Student: The target is Archease from Chloroflexota: MIDAMGRGFEEVSHTADVALRIWGRDLAELFINAARGLAWLMADPDTVQPTVAVPLELTAYDAETLLVSWLGELLYRNERDGTLFTTFEIEEITPTHLRGVAKGGPAQEIRQPIKAVTFSDLAIRRAERGLEVTVVFDV

The starting design is a 90-residue minibinder: EEEFRRREEEERRRRVFFRLLYRLADYREELERLKAQEKEYKRAAERSDEGLERYERIKIRIKRYQANLAQLQRFVLREFIEFIEFLRRR

A model of the two together, with the target as the first chain:
């Protein structure tokens, strides 16, 4: 599988869990692409009609913690009510704060349930494609 | 029917709550382990550059776990409150 340069994520090999390599030109794009990647892992985002919009505001110790909190919010809401978030607008982001809107709806089929977002060797770094991070999900 | 759907929703809410509760317990256990290691690494930090690096790194890891623990506690509390409200509705 060849990842599209414009979508900003790709699945990478992991022995027991699932991992995504994610990139973006800046922190906002990185976070949006991470959230899009999470949705892609769980289902086909193209089958989701966005029927809800959820405003989110998060504060965290550092950018890595903020990222885990961001993805954790989306996963939690999927677990509780089945909403798969597929479209995202970030209004404000710093390494310790995020304000934005997540939009989504019911998914037709969950192909990969995700139990949790992990801190396994989580580090946001600068690379050729801007900011890059690998996130490991517990399945 | 309505009774079947209510039982299914009750079971789903119970599953979500206990998954979150077990996750919270795992986080708390790991945080306590990290705090014990921090004390040990603090002593080693005075003896070598390698010790100082380990100490600084574990301090960051503890802060990250504390932040995510707080988020998880909010999820658990929210699910508990909403489950109680669900059971009280007729």
């Amino acid at each position: 599988m060849i990842d599209a340069m414009g979508r900003g994520f790709e699945e990478v090999s992991h022995t027991a869990d699932v991992a995504l390599r994610i990139w973006g030109r800046d922190l906002a794009e990185l976070f949006i692409n991470a959230a899009r990647g999470l949705a892609w892992l769980m289902a086909d985002p193209d089958t989701v009609q966005p029927t809800v919009a959820v405003p989110l505001e998060l504060t965290a110790y550092d950018a890595e913690t903020l990222l885990v909190s961001w993805l954790g919010e989306l996963l939690y809401r999927n677990e509780r009510d089945g909403t798969l978030f597929t479209t995202f607008e970030i209004e404000e982001i710093t390494p310790t704060h995020l304000r934005g809107v997540a939009k989504g709806g019911p998914a037709q089929e969950i192909r990969q349930p995700i139990k949790a977002v992990t801190f396994s060797d989580l580090a946001i770094r600068r690379a050729e494609r801007g900011l890059e991070v690998t996130v490991v999900f517990d399945v | 029917e309505e009774e079947f759907r209510r039982r299914e929703e009750e079971e789903r809410r119970r599953r979500v709550f206990f998954r979150l509760l077990y996750r919270l317990a795992d986080y708390r256990e790991e945080l306590e382990r990290l705090k014990a290691q921090e004390k040990e690494y603090k002593r080693a930090a005075e003896r070598s550059d390698e010790g100082l690096e380990r100490y600084e790194r574990i301090k960051i890891r503890i802060k990250r776990y504390q932040a995510n623990l707080a988020q998880l506690q909010r999820f658990v509390l929210r699910e508990f409150i909403e489950f109680i409200e669900f059971l009280r509705r007729r």

Where do they meet?

Tutor: Two binder helices cover a helical stretch of the target, from Glu64 to Arg80, and nearby strand and loop residues, including Tyr61 and Phe119. All structures and effects here are computed predictions, not measurements.

Student: What does R64K/F75W do? Binder Arg64 forms salt bridges with target Asp62 and Glu64 and touches Phe119, while binder Phe75 lies against target Gly72, Glu73 and Tyr76.

Tutor: Predicted binding is far weaker, and the variant has no reliable placement. Lysine may bridge the acids poorly, or tryptophan may be too bulky.

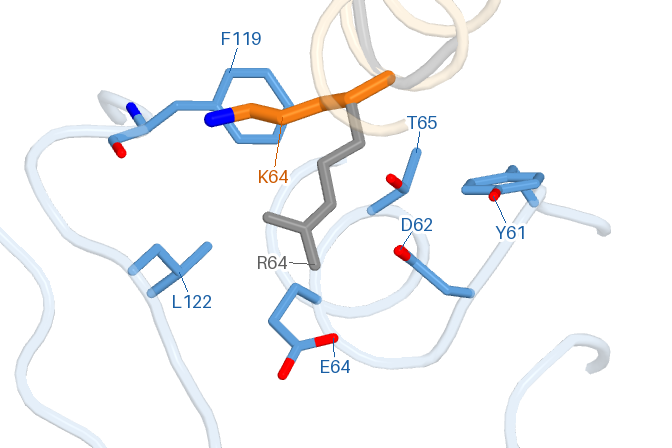
R64K laid onto the earlier pose near target Asp62, Glu64 and Phe119, with the old side chain gray, the new orange and the target blue. In every panel, a dashed line is a polar contact in that particular model; the discussion ignores those that don't recur across predictions.

Student: And A67R? Binder Ala67 only grazes target Thr65.

Tutor: It is predicted to bind far worse, with an uncertain pose. There may be no room for arginine.

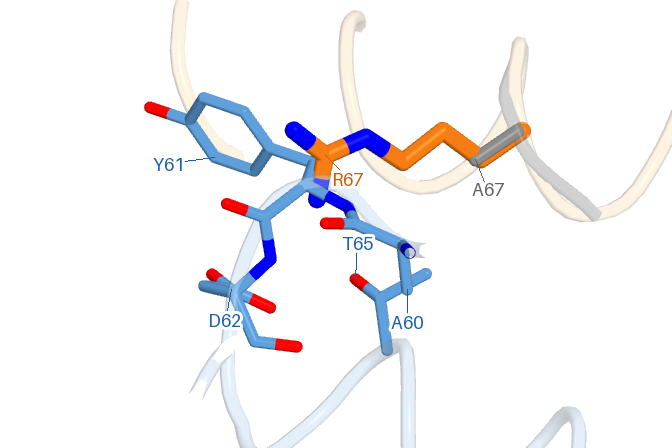
A67R laid onto the earlier pose near target Asp62 and Thr65.

Student: Binder Arg12 hydrogen-bonds to the backbone of target Arg80. What about R12E?

Tutor: It is predicted to weaken binding, and its placement is doubtful. Glutamate presumably cannot replace arginine as a hydrogen-bond donor.

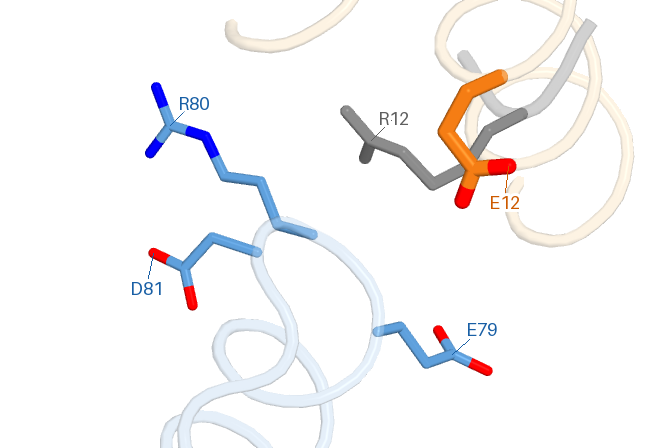
R12E near target Glu79, Arg80 and Asp81.

Student: And R12M, at that same backbone contact?

Tutor: Predicted binding is weaker. Met12 makes no lasting contact, though binder Val16 now meets target Glu79. Both replacements suggest that the donor matters.

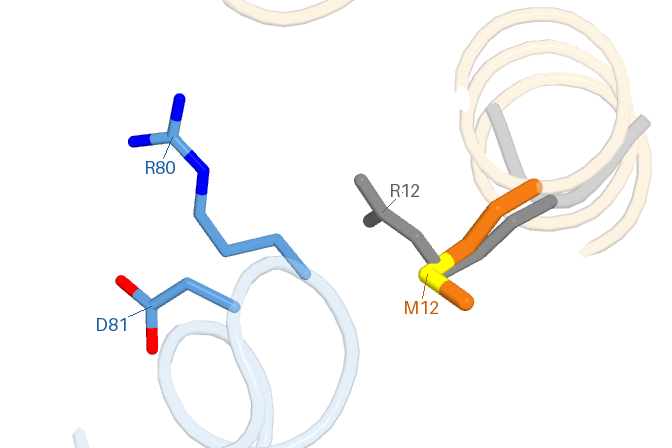
R12M near target Arg80 and Asp81.

Student: What about F75H, where the binder's ring covers target Gly72, Glu73 and Tyr76?

Tutor: Predicted binding is about the same, so the baseline, our best design so far, stays. His75 touches target Glu73 and Tyr76, and both it and binder Gln71 hydrogen-bond to Glu73. The polar gains may just offset the smaller ring.

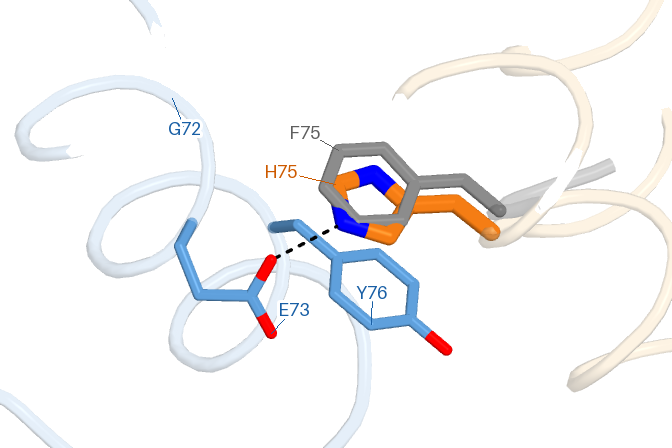
F75H beside target Gly72, Glu73 and Tyr76.

Student: Binder Lys63 rests against target Tyr61. What does K63R do?

Tutor: It leaves predicted binding essentially unchanged and is not kept. Arginine makes the same contact, probably because both side chains are long and flexible.

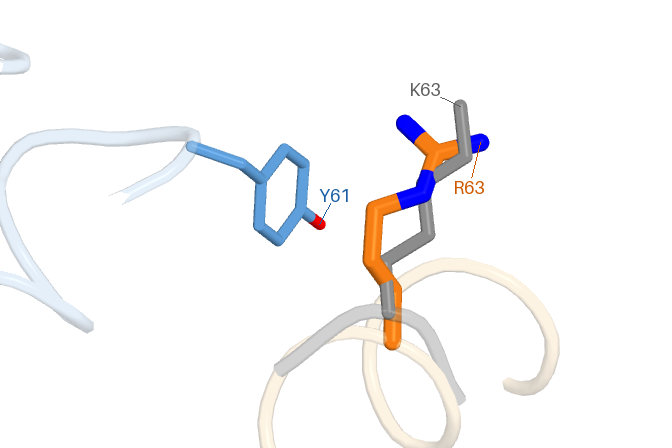
K63R beside target Tyr61.

Student: And R23W/E79D? Binder Arg23 pairs with target Glu79 and bonds to the Lys115 backbone. The binder's own Glu79 hydrogen-bonds to target Tyr76 and pairs with Arg80.

Tutor: This variant is predicted to bind far more weakly, with no dependable pose. Tryptophan cannot form the salt bridge, and aspartate may fall short of its partners. Either could be responsible.

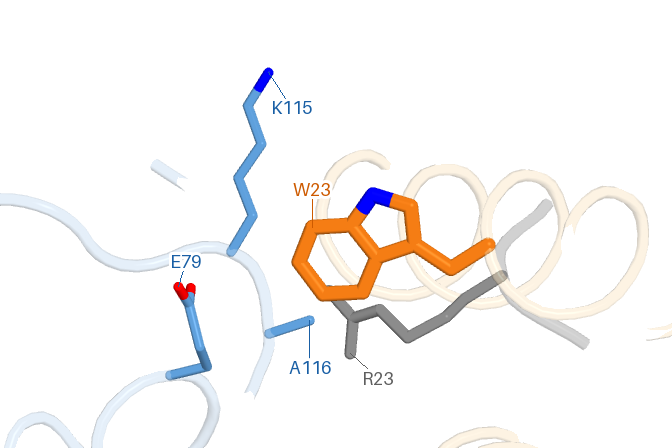
R23W near target Glu79, Lys115 and Ala116.

Student: What about V16L/N68Q? Binder Val16 brushes target Glu79, and binder Asn68 touches target Phe119.

Tutor: It is predicted to bind better and becomes the baseline. Leu16 lies against target Glu79 and Arg80, while Gln68 touches target Val68 and Phe119 and hydrogen-bonds to Ser69. Longer side chains seem to close gaps, though their shares are unknown.

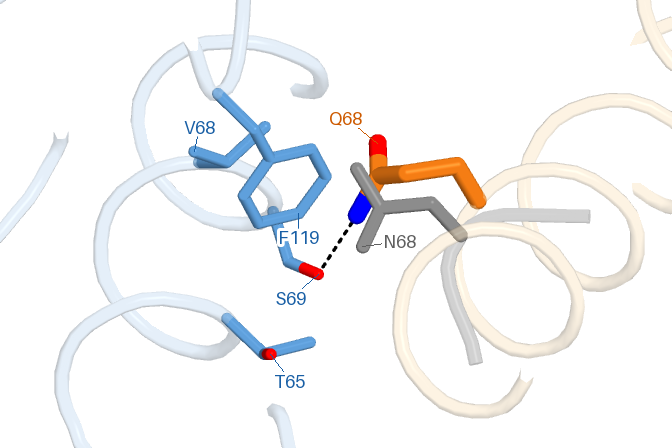
N68Q among target Thr65, Val68, Ser69 and Phe119.

Student: And K63Q/E79Q? Binder Lys63 contacts target Tyr61, and binder Glu79 engages target Tyr76 and Arg80.

Tutor: Predicted binding is much weaker, and the pose is unreliable. Removing the charge that pairs with target Arg80 could explain it, but so could shortening Lys63.

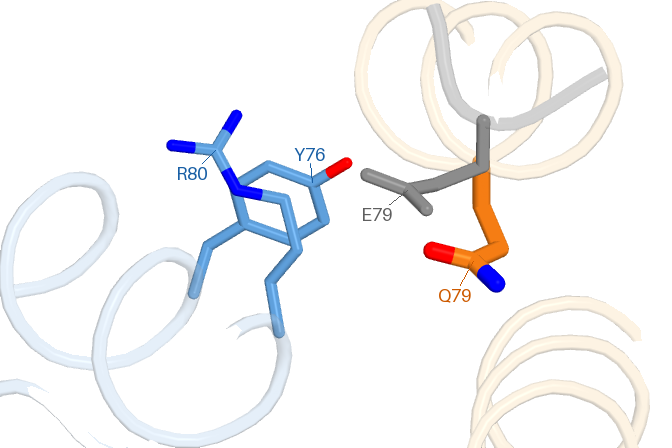
E79Q near target Tyr76 and Arg80.

Student: What does F75H do on this baseline, where binder Phe75 touches target Glu73 and Tyr76?

Tutor: Here it is predicted to strengthen binding, and it is kept. His75 retains both contacts and hydrogen-bonds to Glu73. Binder Arg19 settles against target Glu79, while binder Leu20 eases off target Tyr76. The benefit apparently depends on the earlier replacements.

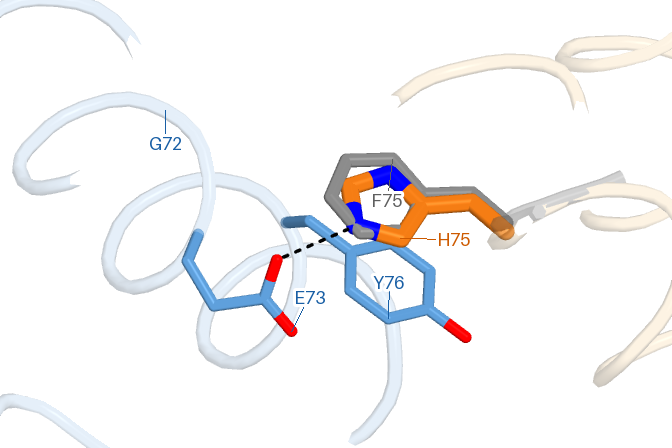
F75H beside target Gly72, Glu73 and Tyr76.

Student: And R19S/L20Q? Binder Arg19 forms a salt bridge with target Glu79, and binder Leu20 skims target Tyr76 and Glu79.

Tutor: The pair is predicted to diminish binding. Both new residues hydrogen-bond to target Glu79, and Gln20 meets Tyr76, but that probably does not repay the lost salt bridge.

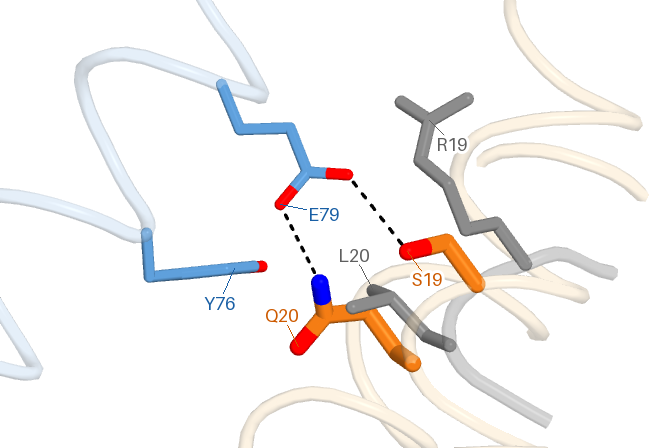
R19S/L20Q beside target Tyr76 and Glu79.

Student: What about R19S/L20Q/K35L, which also replaces binder Lys35, a residue with no regular target contact?

Tutor: It is predicted to bind far worse than the baseline. Ser19 and Gln20 behave as before, binder Arg23 bonds to the target's Lys115 backbone, and Leu35 stays clear. K35L seems to add a cost that the contacts don't explain.

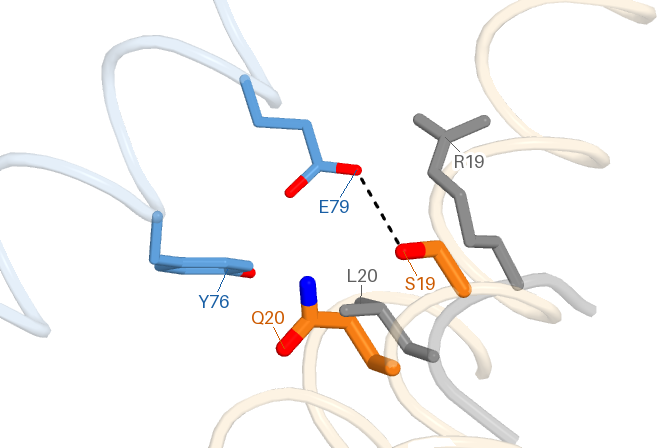
R19S/L20Q beside target Tyr76 and Glu79.

Student: And R23I alone, at the binder's other salt bridge to target Glu79?

Tutor: Predicted binding is weaker. Ile23 loses contact, and binder Glu79 and Glu82 stop pairing with target Arg80, although binder Arg64 gains contact with target Glu64. A long, positive side chain seems important at 23.

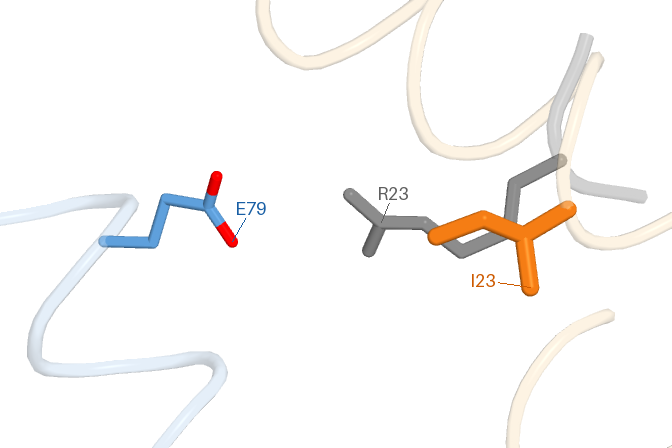
R23I near target Glu79.

Student: What about R19S/L77E/E82Q? Binder Arg19 pairs with target Glu79, binder Leu77 has no steady partner, and binder Glu82 pairs with target Arg80.

Tutor: It is predicted to bind more weakly. Ser19 hydrogen-bonds to target Glu79, but Glu77 and Gln82 make no stable contact, and binder Glu79 also loses its bridge to Arg80. Losing Arg19 is again a suspect.

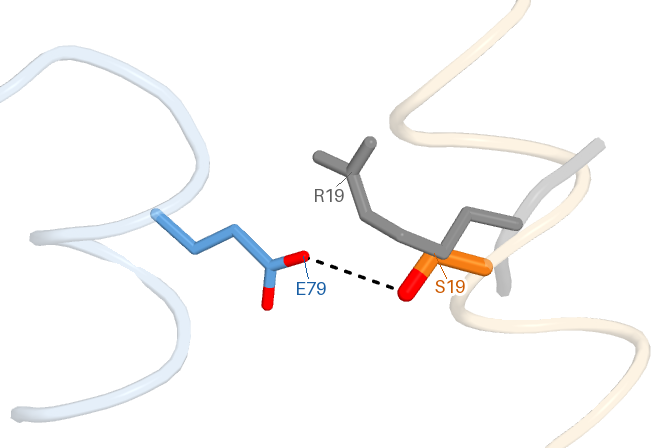
R19S near target Glu79.

Student: And K63V/R64Y? Binder Lys63 touches target Tyr61, and binder Arg64 touches target Phe119.

Tutor: Together they are predicted to weaken binding greatly. Val63 keeps its contact, but Tyr64 lies against target Thr65, leaving Phe119 to binder Tyr65. Binder Glu82 also loses its salt bridge. A neutral ring may suit this acidic patch poorly, though valine could contribute.

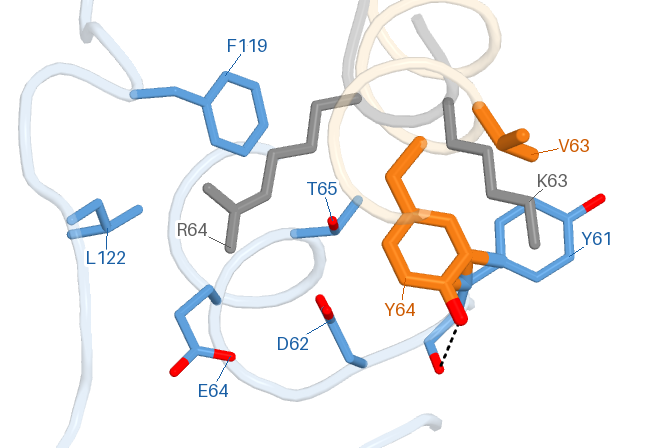
K63V/R64Y near target Tyr61, Asp62, Glu64, Thr65 and Phe119.

Student: What about R19H/Q71A/R78Y? Binder Arg19 pairs with target Glu79, binder Gln71 bonds to target Glu73 and the Ser69 backbone, and binder Arg78 touches target Tyr76, near Arg77 and Arg80.

Tutor: Predicted binding is far weaker. His19 hardly reaches target Glu79, Ala71 loses contact, and Tyr78 leans on target Arg80, whose salt bridges to the binder disappear. The polar losses probably outweigh any relief from repulsion.

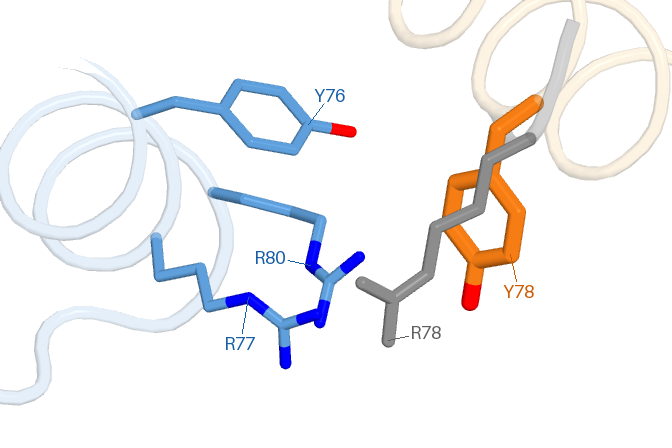
R78Y near target Tyr76, Arg77 and Arg80.

Student: And L20Q/R61Q/E82Q? Binder Leu20 skims target Tyr76 and Glu79, binder Arg61 has no steady partner, and binder Glu82 pairs with target Arg80.

Tutor: This variant is predicted to bind more tightly and becomes the baseline. Gln20 meets target Tyr76 and hydrogen-bonds to Glu79, Gln61 bonds to the target's Phe119 backbone, and binder Arg23 reaches the Lys115 backbone. These gains apparently outweigh losing the salt bridges to target Arg80. No replacement earns the credit alone, but the weaker variants with L20Q or E82Q all lacked Arg19.

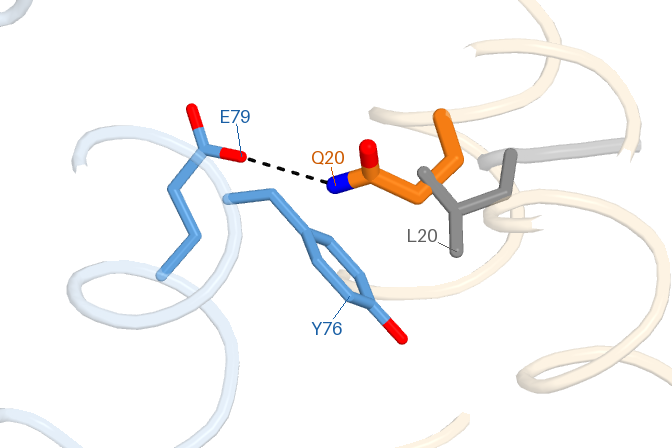
L20Q beside target Tyr76 and Glu79.

Student: Binder Arg78 sits against target Arg80, positive beside positive. What does R78D do?

Tutor: It is predicted to diminish binding sharply. Asp78 pairs with target Arg80 and hydrogen-bonds to Tyr76, but binder Gln61 loses its backbone bond, and binder Arg19 and Arg64 lose some contact. The new pairing may pull the binder out of position.

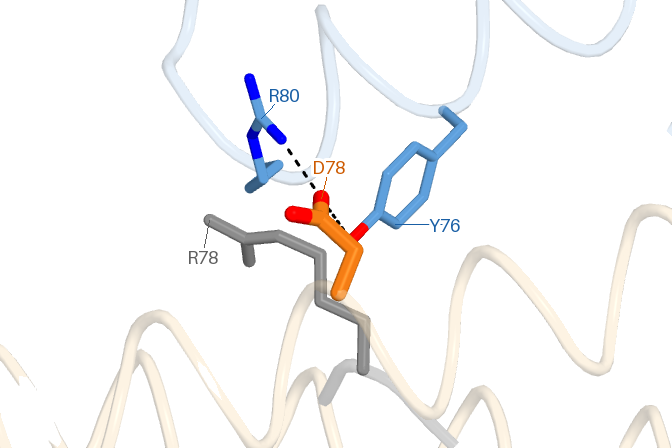
R78D beside target Tyr76 and Arg80.

Student: Which design is best overall?

Tutor: The one with V16L/L20Q/R61Q/N68Q/F75H/E82Q, which has a confidently modelled interface and is predicted to bind far better than the start: EEEFRRREEEERRRRLFFRQLYRLADYREELERLKAQEKEYKRAAERSDEGLERYERIKIQIKRYQAQLAQLQRHVLREFIQFIEFLRRR

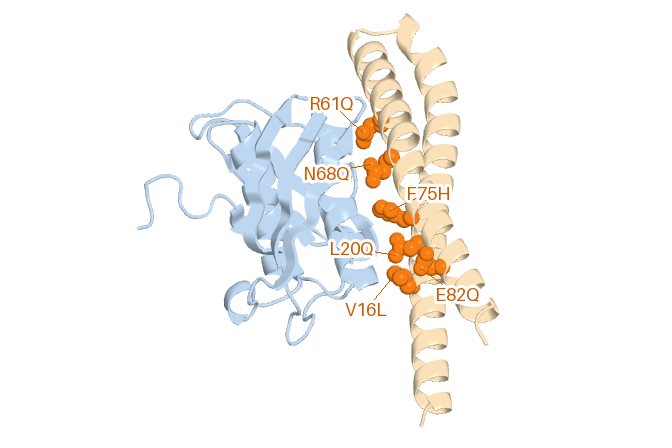
The final complex, with the target pale blue, the binder pale orange and the replaced side chains as orange spheres.

Student: What does this target want from a binder?

Tutor: On the first helix, the predictions favor arginines at 19 and 23 for target Glu79, and at 12 for the Arg80 backbone. Leu16 and Gln20 fill in around them, and Tyr27 reaches target Val117 and Phe119.

On the second, they favor Arg64 by target Asp62 and Glu64, lysine or arginine at 63 against Tyr61, and a small residue at 67. Glutamines at 61, 68 and 71, His75 and the binder's Glu79 supply hydrogen bonds to target Phe119, Ser69, Glu73 and Tyr76. Several of these preferences rest on combined replacements.

The predictions discourage removing the arginines that face the target's acids and backbone, crowding position 67, or putting aspartate at 78, however attractive its salt bridge looks.